# Minibinder variants against a predicted N-formylglutamate amidohydrolase

The target was a predicted N-formylglutamate amidohydrolase from Roseobacteraceae, or possibly one domain of it.

Target sequence: MDAQGRAPFVISGEGGTAPVVLICEHASAYIPPELDGLGLSGEAQRSHIAWDIGALDMATRLSARMGAPLISGQISRLVYDCNRPFEASDSIPEQSEVYAVPGNRGLSAADRKARFDSIHTPFHNAVSAVIDRQSALTGGQVAVITLHSFTPIYHGNKRALELGFLYHESGDLAQAATAIEAERGLMKAAVNAPYSASDGVTYSLHKHGEARGLQSVMVEVRNDLIDTYPKAQSMADHLAQTLAAAMAQVTQRGAA

Starting binder sequence: MSDGPINPENVAFFEDMLDEVLVKIAAARRHMAEHGATDFDERTLRNFLSSEDVYRRLLARGR

Modelled complex:
Amino acid sequence: MDAQGRAPFVISGEGGTAPVVLICEHASAYIPPELDGLGLSGEAQRSHIAWDIGALDMATRLSARMGAPLISGQISRLVYDCNRPFEASDSIPEQSEVYAVPGNRGLSAADRKARFDSIHTPFHNAVSAVIDRQSALTGGQVAVITLHSFTPIYHGNKRALELGFLYHESGDLAQAATAIEAERGLMKAAVNAPYSASDGVTYSLHKHGEARGLQSVMVEVRNDLIDTYPKAQSMADHLAQTLAAAMAQVTQRGAA
Amino acid sequence: MSDGPINPENVAFFEDMLDEVLVKIAAARRHMAEHGATDFDERTLRNFLSSEDVYRRLLARGR
Repeated sequence: MDAQGRAPFVISGEGGTAPVVLICEHASAYIPPELDGLGLSGEAQRSHIAWDIGALDMATRLSARMGAPLISGQISRLVYDCNRPFEASDSIPEQSEVYAVPGNRGLSAADRKARFDSIHTPFHNAVSAVIDRQSALTGGQVAVITLHSFTPIYHGNKRALELGFLYHESGDLAQAATAIEAERGLMKAAVNAPYSASDGVTYSLHKHGEARGLQSVMVEVRNDLIDTYPKAQSMADHLAQTLAAAMAQVTQRGAA
Repeated sequence: MSDGPINPENVAFFEDMLDEVLVKIAAARRHMAEHGATDFDERTLRNFLSSEDVYRRLLARGR
């Protein structure tokens, strides 16, 4: 928890009754003032290392379109990455791409625990509570969808990929969404790209989806495609169609 | 879902994705052969093989 009163999460779309819960962990670049920007330049604090640019705007529109609740993070992943377990070295990163994060160097075990207790714990408790409520409303068949963005250029390499559908071990929803995108033909979309579970990026998906026996998928969008509000809305409208079709397909197969 | 054709403009893209995952599969198999396989290694290989299957199926529909 920010000592100045900012909660580590926001829940929106709470009236939604769809059998879907949306999660956007990296929704904010906010660094609590007492951390003095973690020693980063203003440019670094606004860059993709601090948050998933455009993801919150896209997720908010998607929540409205699907009638689904959204849990979004309000603290930069540089302070504490809610999509990592406490034990991960990059839960409080000392380096991100080419940027050193000086304010994260030399943290005591107590300081690390304090960030976990004030940010990670309440965030994931909120996600769990929303999933419990949505499951009760819908008879237990809730899909968990996490929403992320990635940079077009990573370590100097240009990415042609526009849209990724990732899974931890259970790929039904991700694979269905990829196939639907291939048929729609509007996006360069792939499965387990730009990252995969082997990169350690599926923590929330496993914790809240697969561990509960729920269908789940992590969506990654190249951030230049959602870096304005109209673009984020357009992508959300596009994804609503693909994700709805994918969920219907997976449910239909299970019912047979 | 439908087994309709994919957009022909994306064939080259899926060929590139297939090539990339084939490199990862080969590397994973070499690692496991040299060091023994953990459960994590087996899961990683399984996910890569699943991705290969996806791309081959999509490419078959677009050719």

All structures and all effects on binding described here came from computation, not from experiment.

1. According to the structural model, N7Q+F48M+L58V greatly decreased binding relative to the parent (the best design so far, here the starting binder). In the parent, N7 in the N-terminal loop hydrogen-bonded to the backbone of target A182 and G185. On helix 2, F48 grazed target S196 and S198, while L58 rested against target A179 and A182. The variant could not be placed on the target with confidence, so its new contacts were unknown. A shorter valine may have left the alanine patch uncovered, but no single mutation could be blamed. The parent was kept.

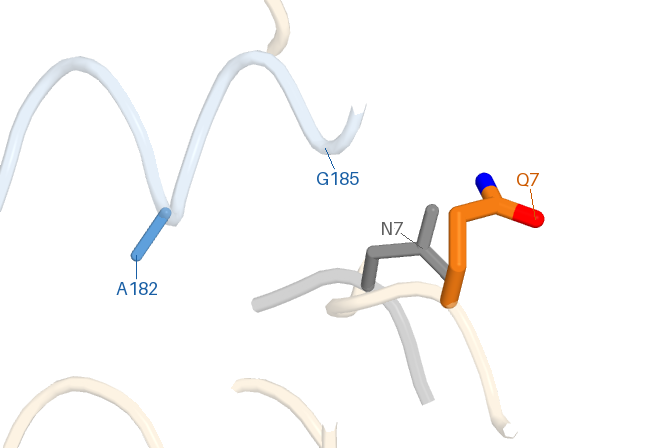
N7Q near target A182 and G185, with the old side chain in gray, the new one in orange and target residues in blue. Here and below, any dashes link polar atoms that lie close in one sampled model; the text goes by what most predictions agree on, which may be fewer bonds.

2. With Y55N, the complex was predicted to form far less readily. Y55, on helix 2, had lain against target A190 and V191 and hydrogen-bonded to the backbone of V191, whereas asparagine made no lasting contact. Tyrosine suits an exposed strand like this one because its ring can cover small nonpolar side chains while its hydroxyl can reach the main chain. Asparagine was probably too short and polar to do the same. Y55 stayed.

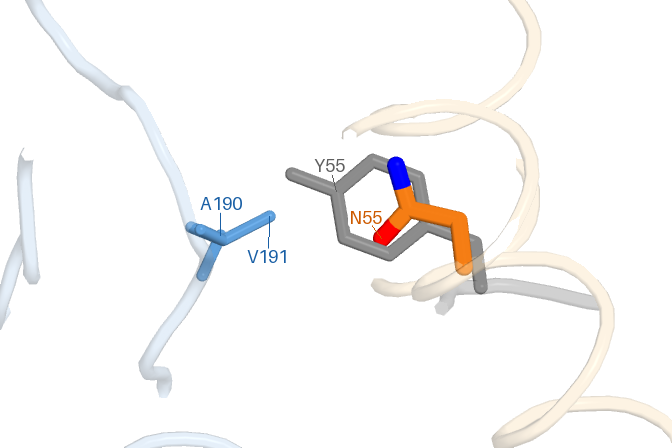
Y55N beside target A190 and V191.

3. After F48Y, the modelled binder held the target more loosely than the parent did. Both rings at this helix 2 position only brushed target S196 and S198, so the contacts did not explain the cost of the added hydroxyl. The mutation was dropped.

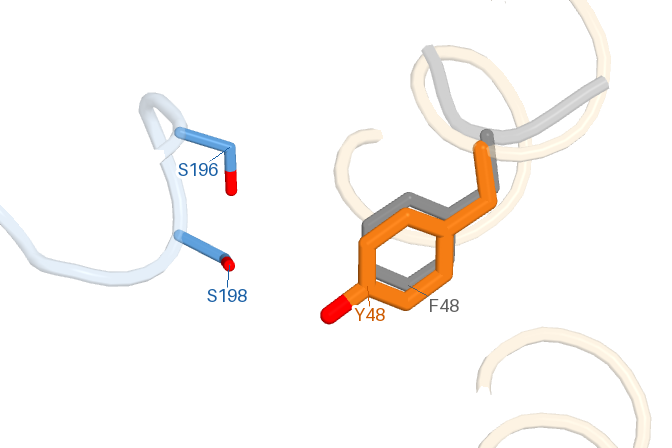
F48Y beside target S196 and S198.

4. For G4Y, predicted binding deteriorated. The glycine, in the N-terminal loop, had hardly reached target E183, and the tyrosine settled against it. Elsewhere, however, binder N7 lost its backbone hydrogen bond to target A182 and its packing against G185, and binder L58 lost contact with target A179. The bulky ring may have nudged the loop and the neighboring end of helix 2 out of position, costing more than its own contact was worth. The parent was retained.

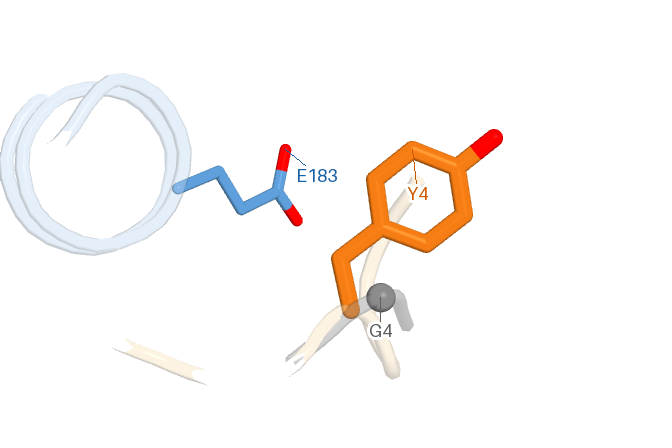
G4Y next to target E183.

5. The S50H variant was predicted to engage the target more strongly than the parent did. On helix 2, the serine had offered a hydrogen bond to target Q175. Histidine preserved that interaction, also hydrogen-bonded to target Y167, and leaned against both residues. The gain probably came from reach, since a larger polar side chain could span a site where serine met only one edge. This variant became the parent.

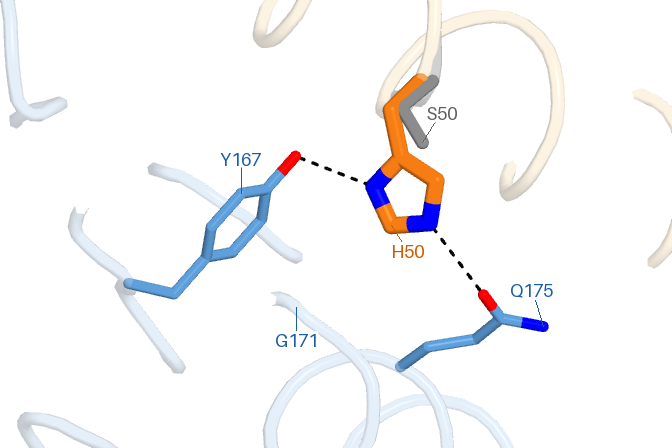
S50H with target Y167, G171 and Q175.

6. In the model, S2K+P5T+N7D left binding about the same. All of these lay in the N-terminal loop. K2 lost the serine's faint contact with target E183, and T5 skimmed that residue much as the proline had. D7 gave up the asparagine's hydrogen bonds to target A182 and G185 and stayed only loosely beside them. Binder N10 also lost its hydrogen bond to the backbone of target M187. That so much could go with little effect suggested that these polar contacts contributed little. The mutations were not carried forward.

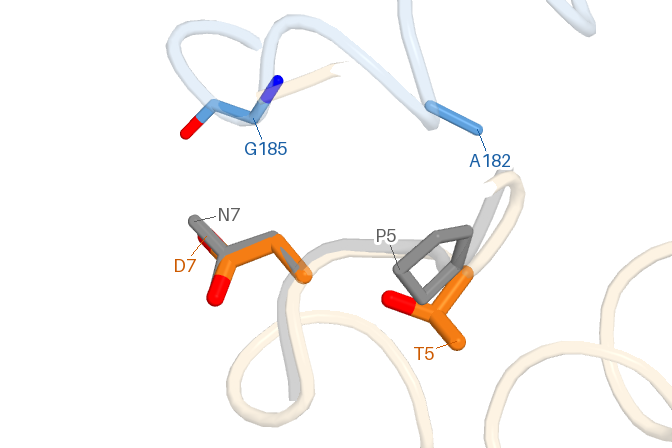
N7D and P5T, with target A182 and G185.

7. With F13M+V54Y+Y55L, the complex was expected to form much less readily. In the parent, F13 on helix 1 fitted against target L161, K188, A189 and A190. On helix 2, V54 touched target Q175 and V191, next to the packing and backbone hydrogen bond of Y55. No reliable bound arrangement emerged for the variant. It removed the aromatic rings over the target strand and put a large one where a compact valine had fitted. The loss of Y55 was a plausible cause, given Y55N, but the separate contributions were unresolved. The parent stood.

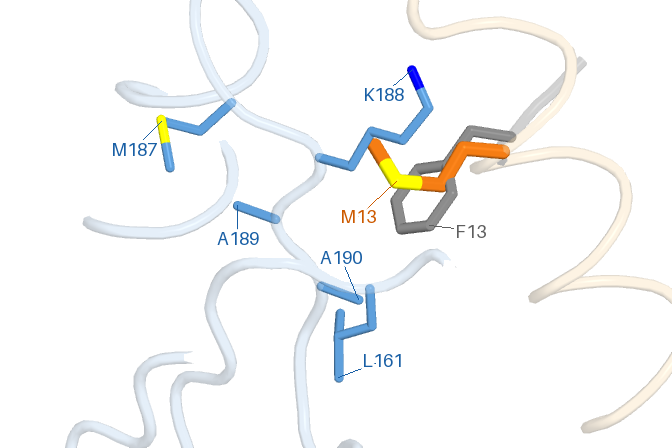
F13M, with the variant laid onto the earlier design's pose, near target L161, M187, K188, A189 and A190.

8. After R57L, the binder was predicted to hold on about as tightly as the parent. The arginine, on helix 2, had no stable partner on the target, and the leucine just grazed target Q175. This position appeared to lie at the rim, where exchanging a charge for a nonpolar group mattered little. R57 was kept.

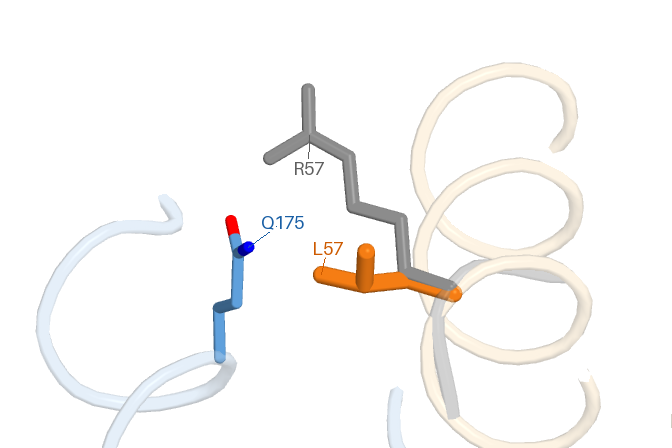
R57L near target Q175.

9. For N7D alone, computed binding held steady. The loop residue again lost its hydrogen bonds to target A182 and G185, leaving only a light touch on G185. Unlike asparagine, aspartate has no side-chain amide to donate to a backbone carbonyl. The result supported the view that the N7 bonds were dispensable, and suggested that their disruption did not by itself account for the G4Y outcome. The parent was unchanged.

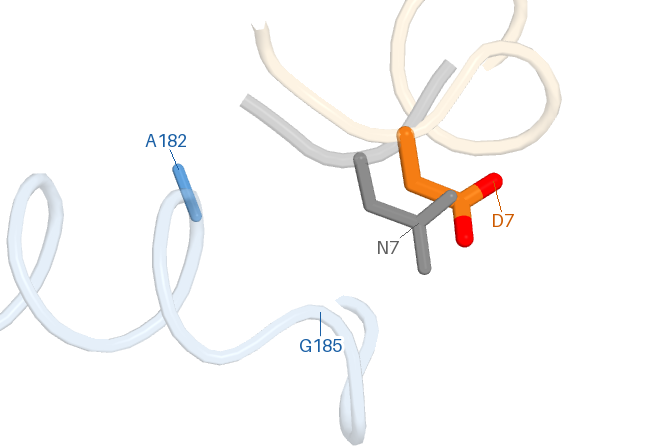
N7D beside target A182 and G185.

10. The I6K+R46G+R61K variant engaged the target less strongly than the parent in the prediction. Loop residue I6 had sat against target A182. On helix 2, R46 had formed a salt bridge with target E169, and R61 had both lain along and paired with target E183. None of the replacements kept a persistent contact. Binder N7 also came away from target G185, and binder N10 lost its bond to the backbone of target M187. Lysine is a poor match for a small nonpolar patch, and glycine tends to destabilize a helix, so either could have contributed, but neither was tested alone. The variant was discarded.

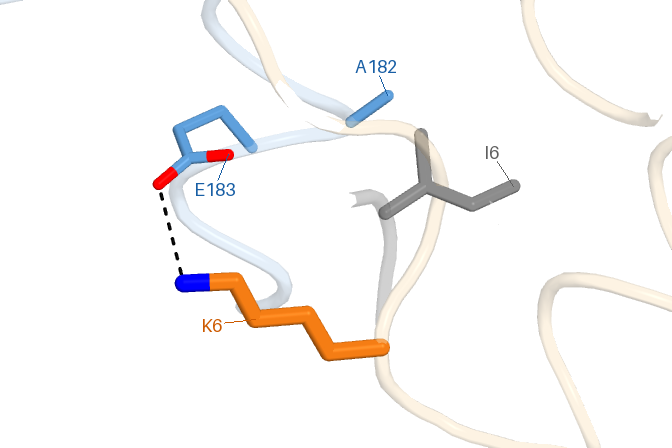
I6K near target A182 and E183.

11. According to the model, G4K+H50E+S51T increased binding. In the loop, K4 lay against target E183, which glycine had scarcely touched. Its flexible, positive side chain may have suited this acidic spot better than tyrosine had, although no salt bridge was seen. On helix 2, E50 kept the hydrogen bond to target Y167 but gave up the histidine's packing and its bond to Q175. T51 retained the serine's hydrogen bond to target N192 and, with its extra methyl group, also contacted target V191. Binder N47 switched from target Y167 and H168 to a hydrogen bond with N192, and binder R43 lost contact with target H168. The improvement could not be assigned to any one mutation, and the whole set passed into the new parent.

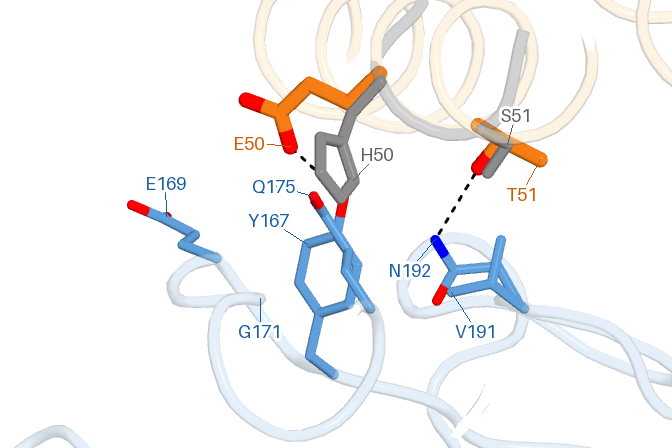
H50E and S51T with target Y167, E169, G171, Q175, V191 and N192.

12. With T44I+E50D+R61V, all on helix 2, the complex was predicted to form less readily. I44 extended the threonine's contact with target S198 to A197. D50 lost the hydrogen bond to target Y167 and only skirted Y167 and Q175, while V61 lost the arginine's packing and salt bridge with target E183. Nearby, binder F48 replaced F40 against target S198, binder N47 regained its bond to the backbone of target H168, and binder N10 lost its bond to target M187. Aspartate, a methylene shorter than glutamate, may have fallen short of Y167, though the other mutations could also have been responsible. The parent was kept.

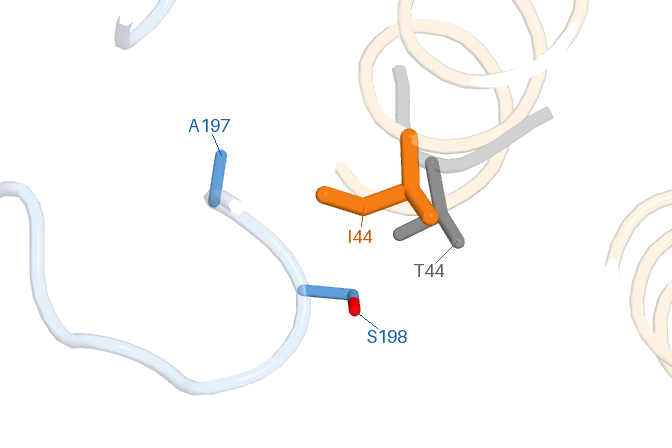
T44I beside target A197 and S198.

13. After N47Q, the modelled binder held the target about as tightly as the parent did. On helix 2, the asparagine had hydrogen-bonded to target N192. The longer glutamine instead bonded to the backbone of target Y167, H168 and A197 and nestled against Y167 and N192. The richer network brought no clear gain, perhaps because ordering a more flexible side chain and stripping water from its amide offset the new bonds. N47 stayed.

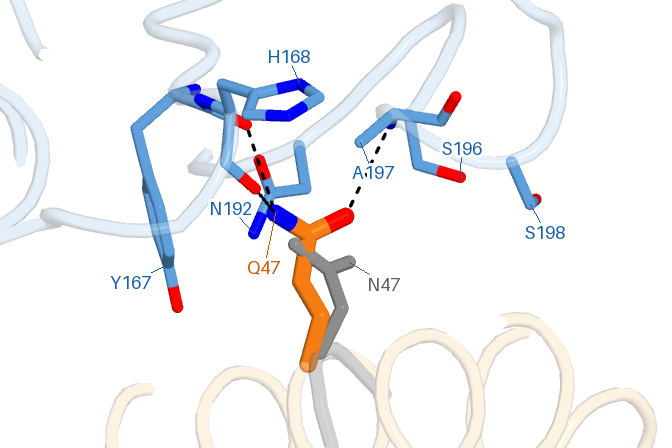
N47Q among target Y167, H168, N192, S196, A197 and S198.

14. For D16E+V23A+N47Q, predicted binding was essentially level with the parent. Positions 16 and 23, on helix 1, had no regular contact with the target before or after mutation. Q47 made the same contacts as it had alone, and binder R43 stopped packing against target E169. The helix 1 changes seemed to be tolerated because they lay outside the interface. None of the mutations was adopted.

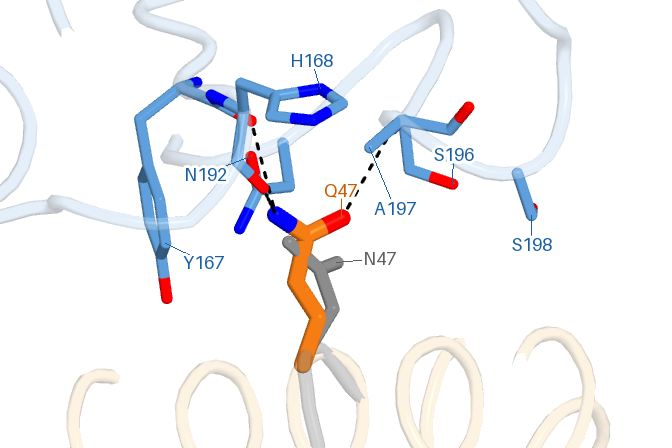
N47Q with target Y167, H168, N192, S196, A197 and S198.

15. The D16E+N47Q+R61K variant was computed to engage the target about as strongly as the parent did. E16 remained clear of the target, and Q47 again reached the backbone of target Y167, H168 and A197. Near the end of helix 2, K61 lost the arginine's packing and salt bridge with target E183. Since N47Q alone had changed little, that salt bridge appeared expendable here, which made R61K a less likely cause of the decline in variant 10. The parent was retained.

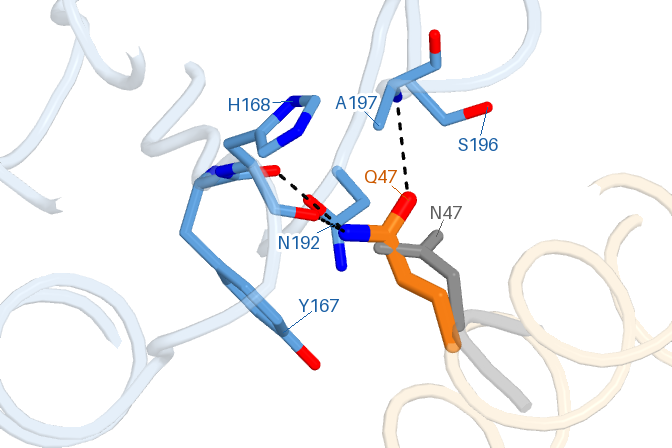
N47Q with target Y167, H168, N192, S196 and A197.

The best design overall was variant 11, which differed from the start by G4K+S50E+S51T. It was predicted to bind far better than the starting binder, and its interface was modelled with confidence.

Final binder sequence: MSDKPINPENVAFFEDMLDEVLVKIAAARRHMAEHGATDFDERTLRNFLETEDVYRRLLARGR

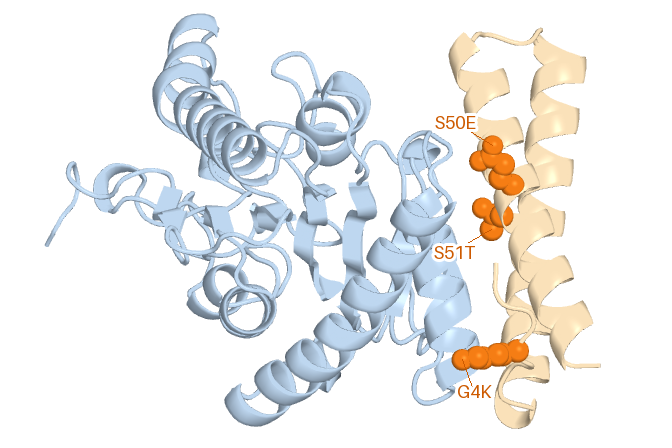
The whole final complex, with the target in pale blue, the binder in pale orange and the side chains that differ from the start as orange spheres.

The predictions favored a binder that covered the target's K188–V191 stretch and the adjacent helix with well-fitted, mostly nonpolar side chains. Tyrosine at binder position 55 had the clearest support, combining ring packing with a hydrogen bond to the backbone of target V191. Around it, binder F13 and M17 covered target A190, V54 met V191, and I6, F14 and L58 covered A182, although none of these was tested alone.

Beside this core, the models favored a polar side chain at binder position 50 long enough to reach target Y167, either histidine or glutamate. Threonine at 51, against target V191 and N192, and lysine at 4, against target E183, were supported only as part of a set. Binder R43 paired with target E169, and F40 and T44 met target S198, but their individual worth was not established. Either amide served at binder position 47, and the changes at 16, 23 and 57 were tolerated, as was losing the N7 hydrogen bonds or the R61 salt bridge. The predictions argued against a short polar residue at 55, tyrosine at 4 or 48, and combined changes that disturbed the nonpolar core.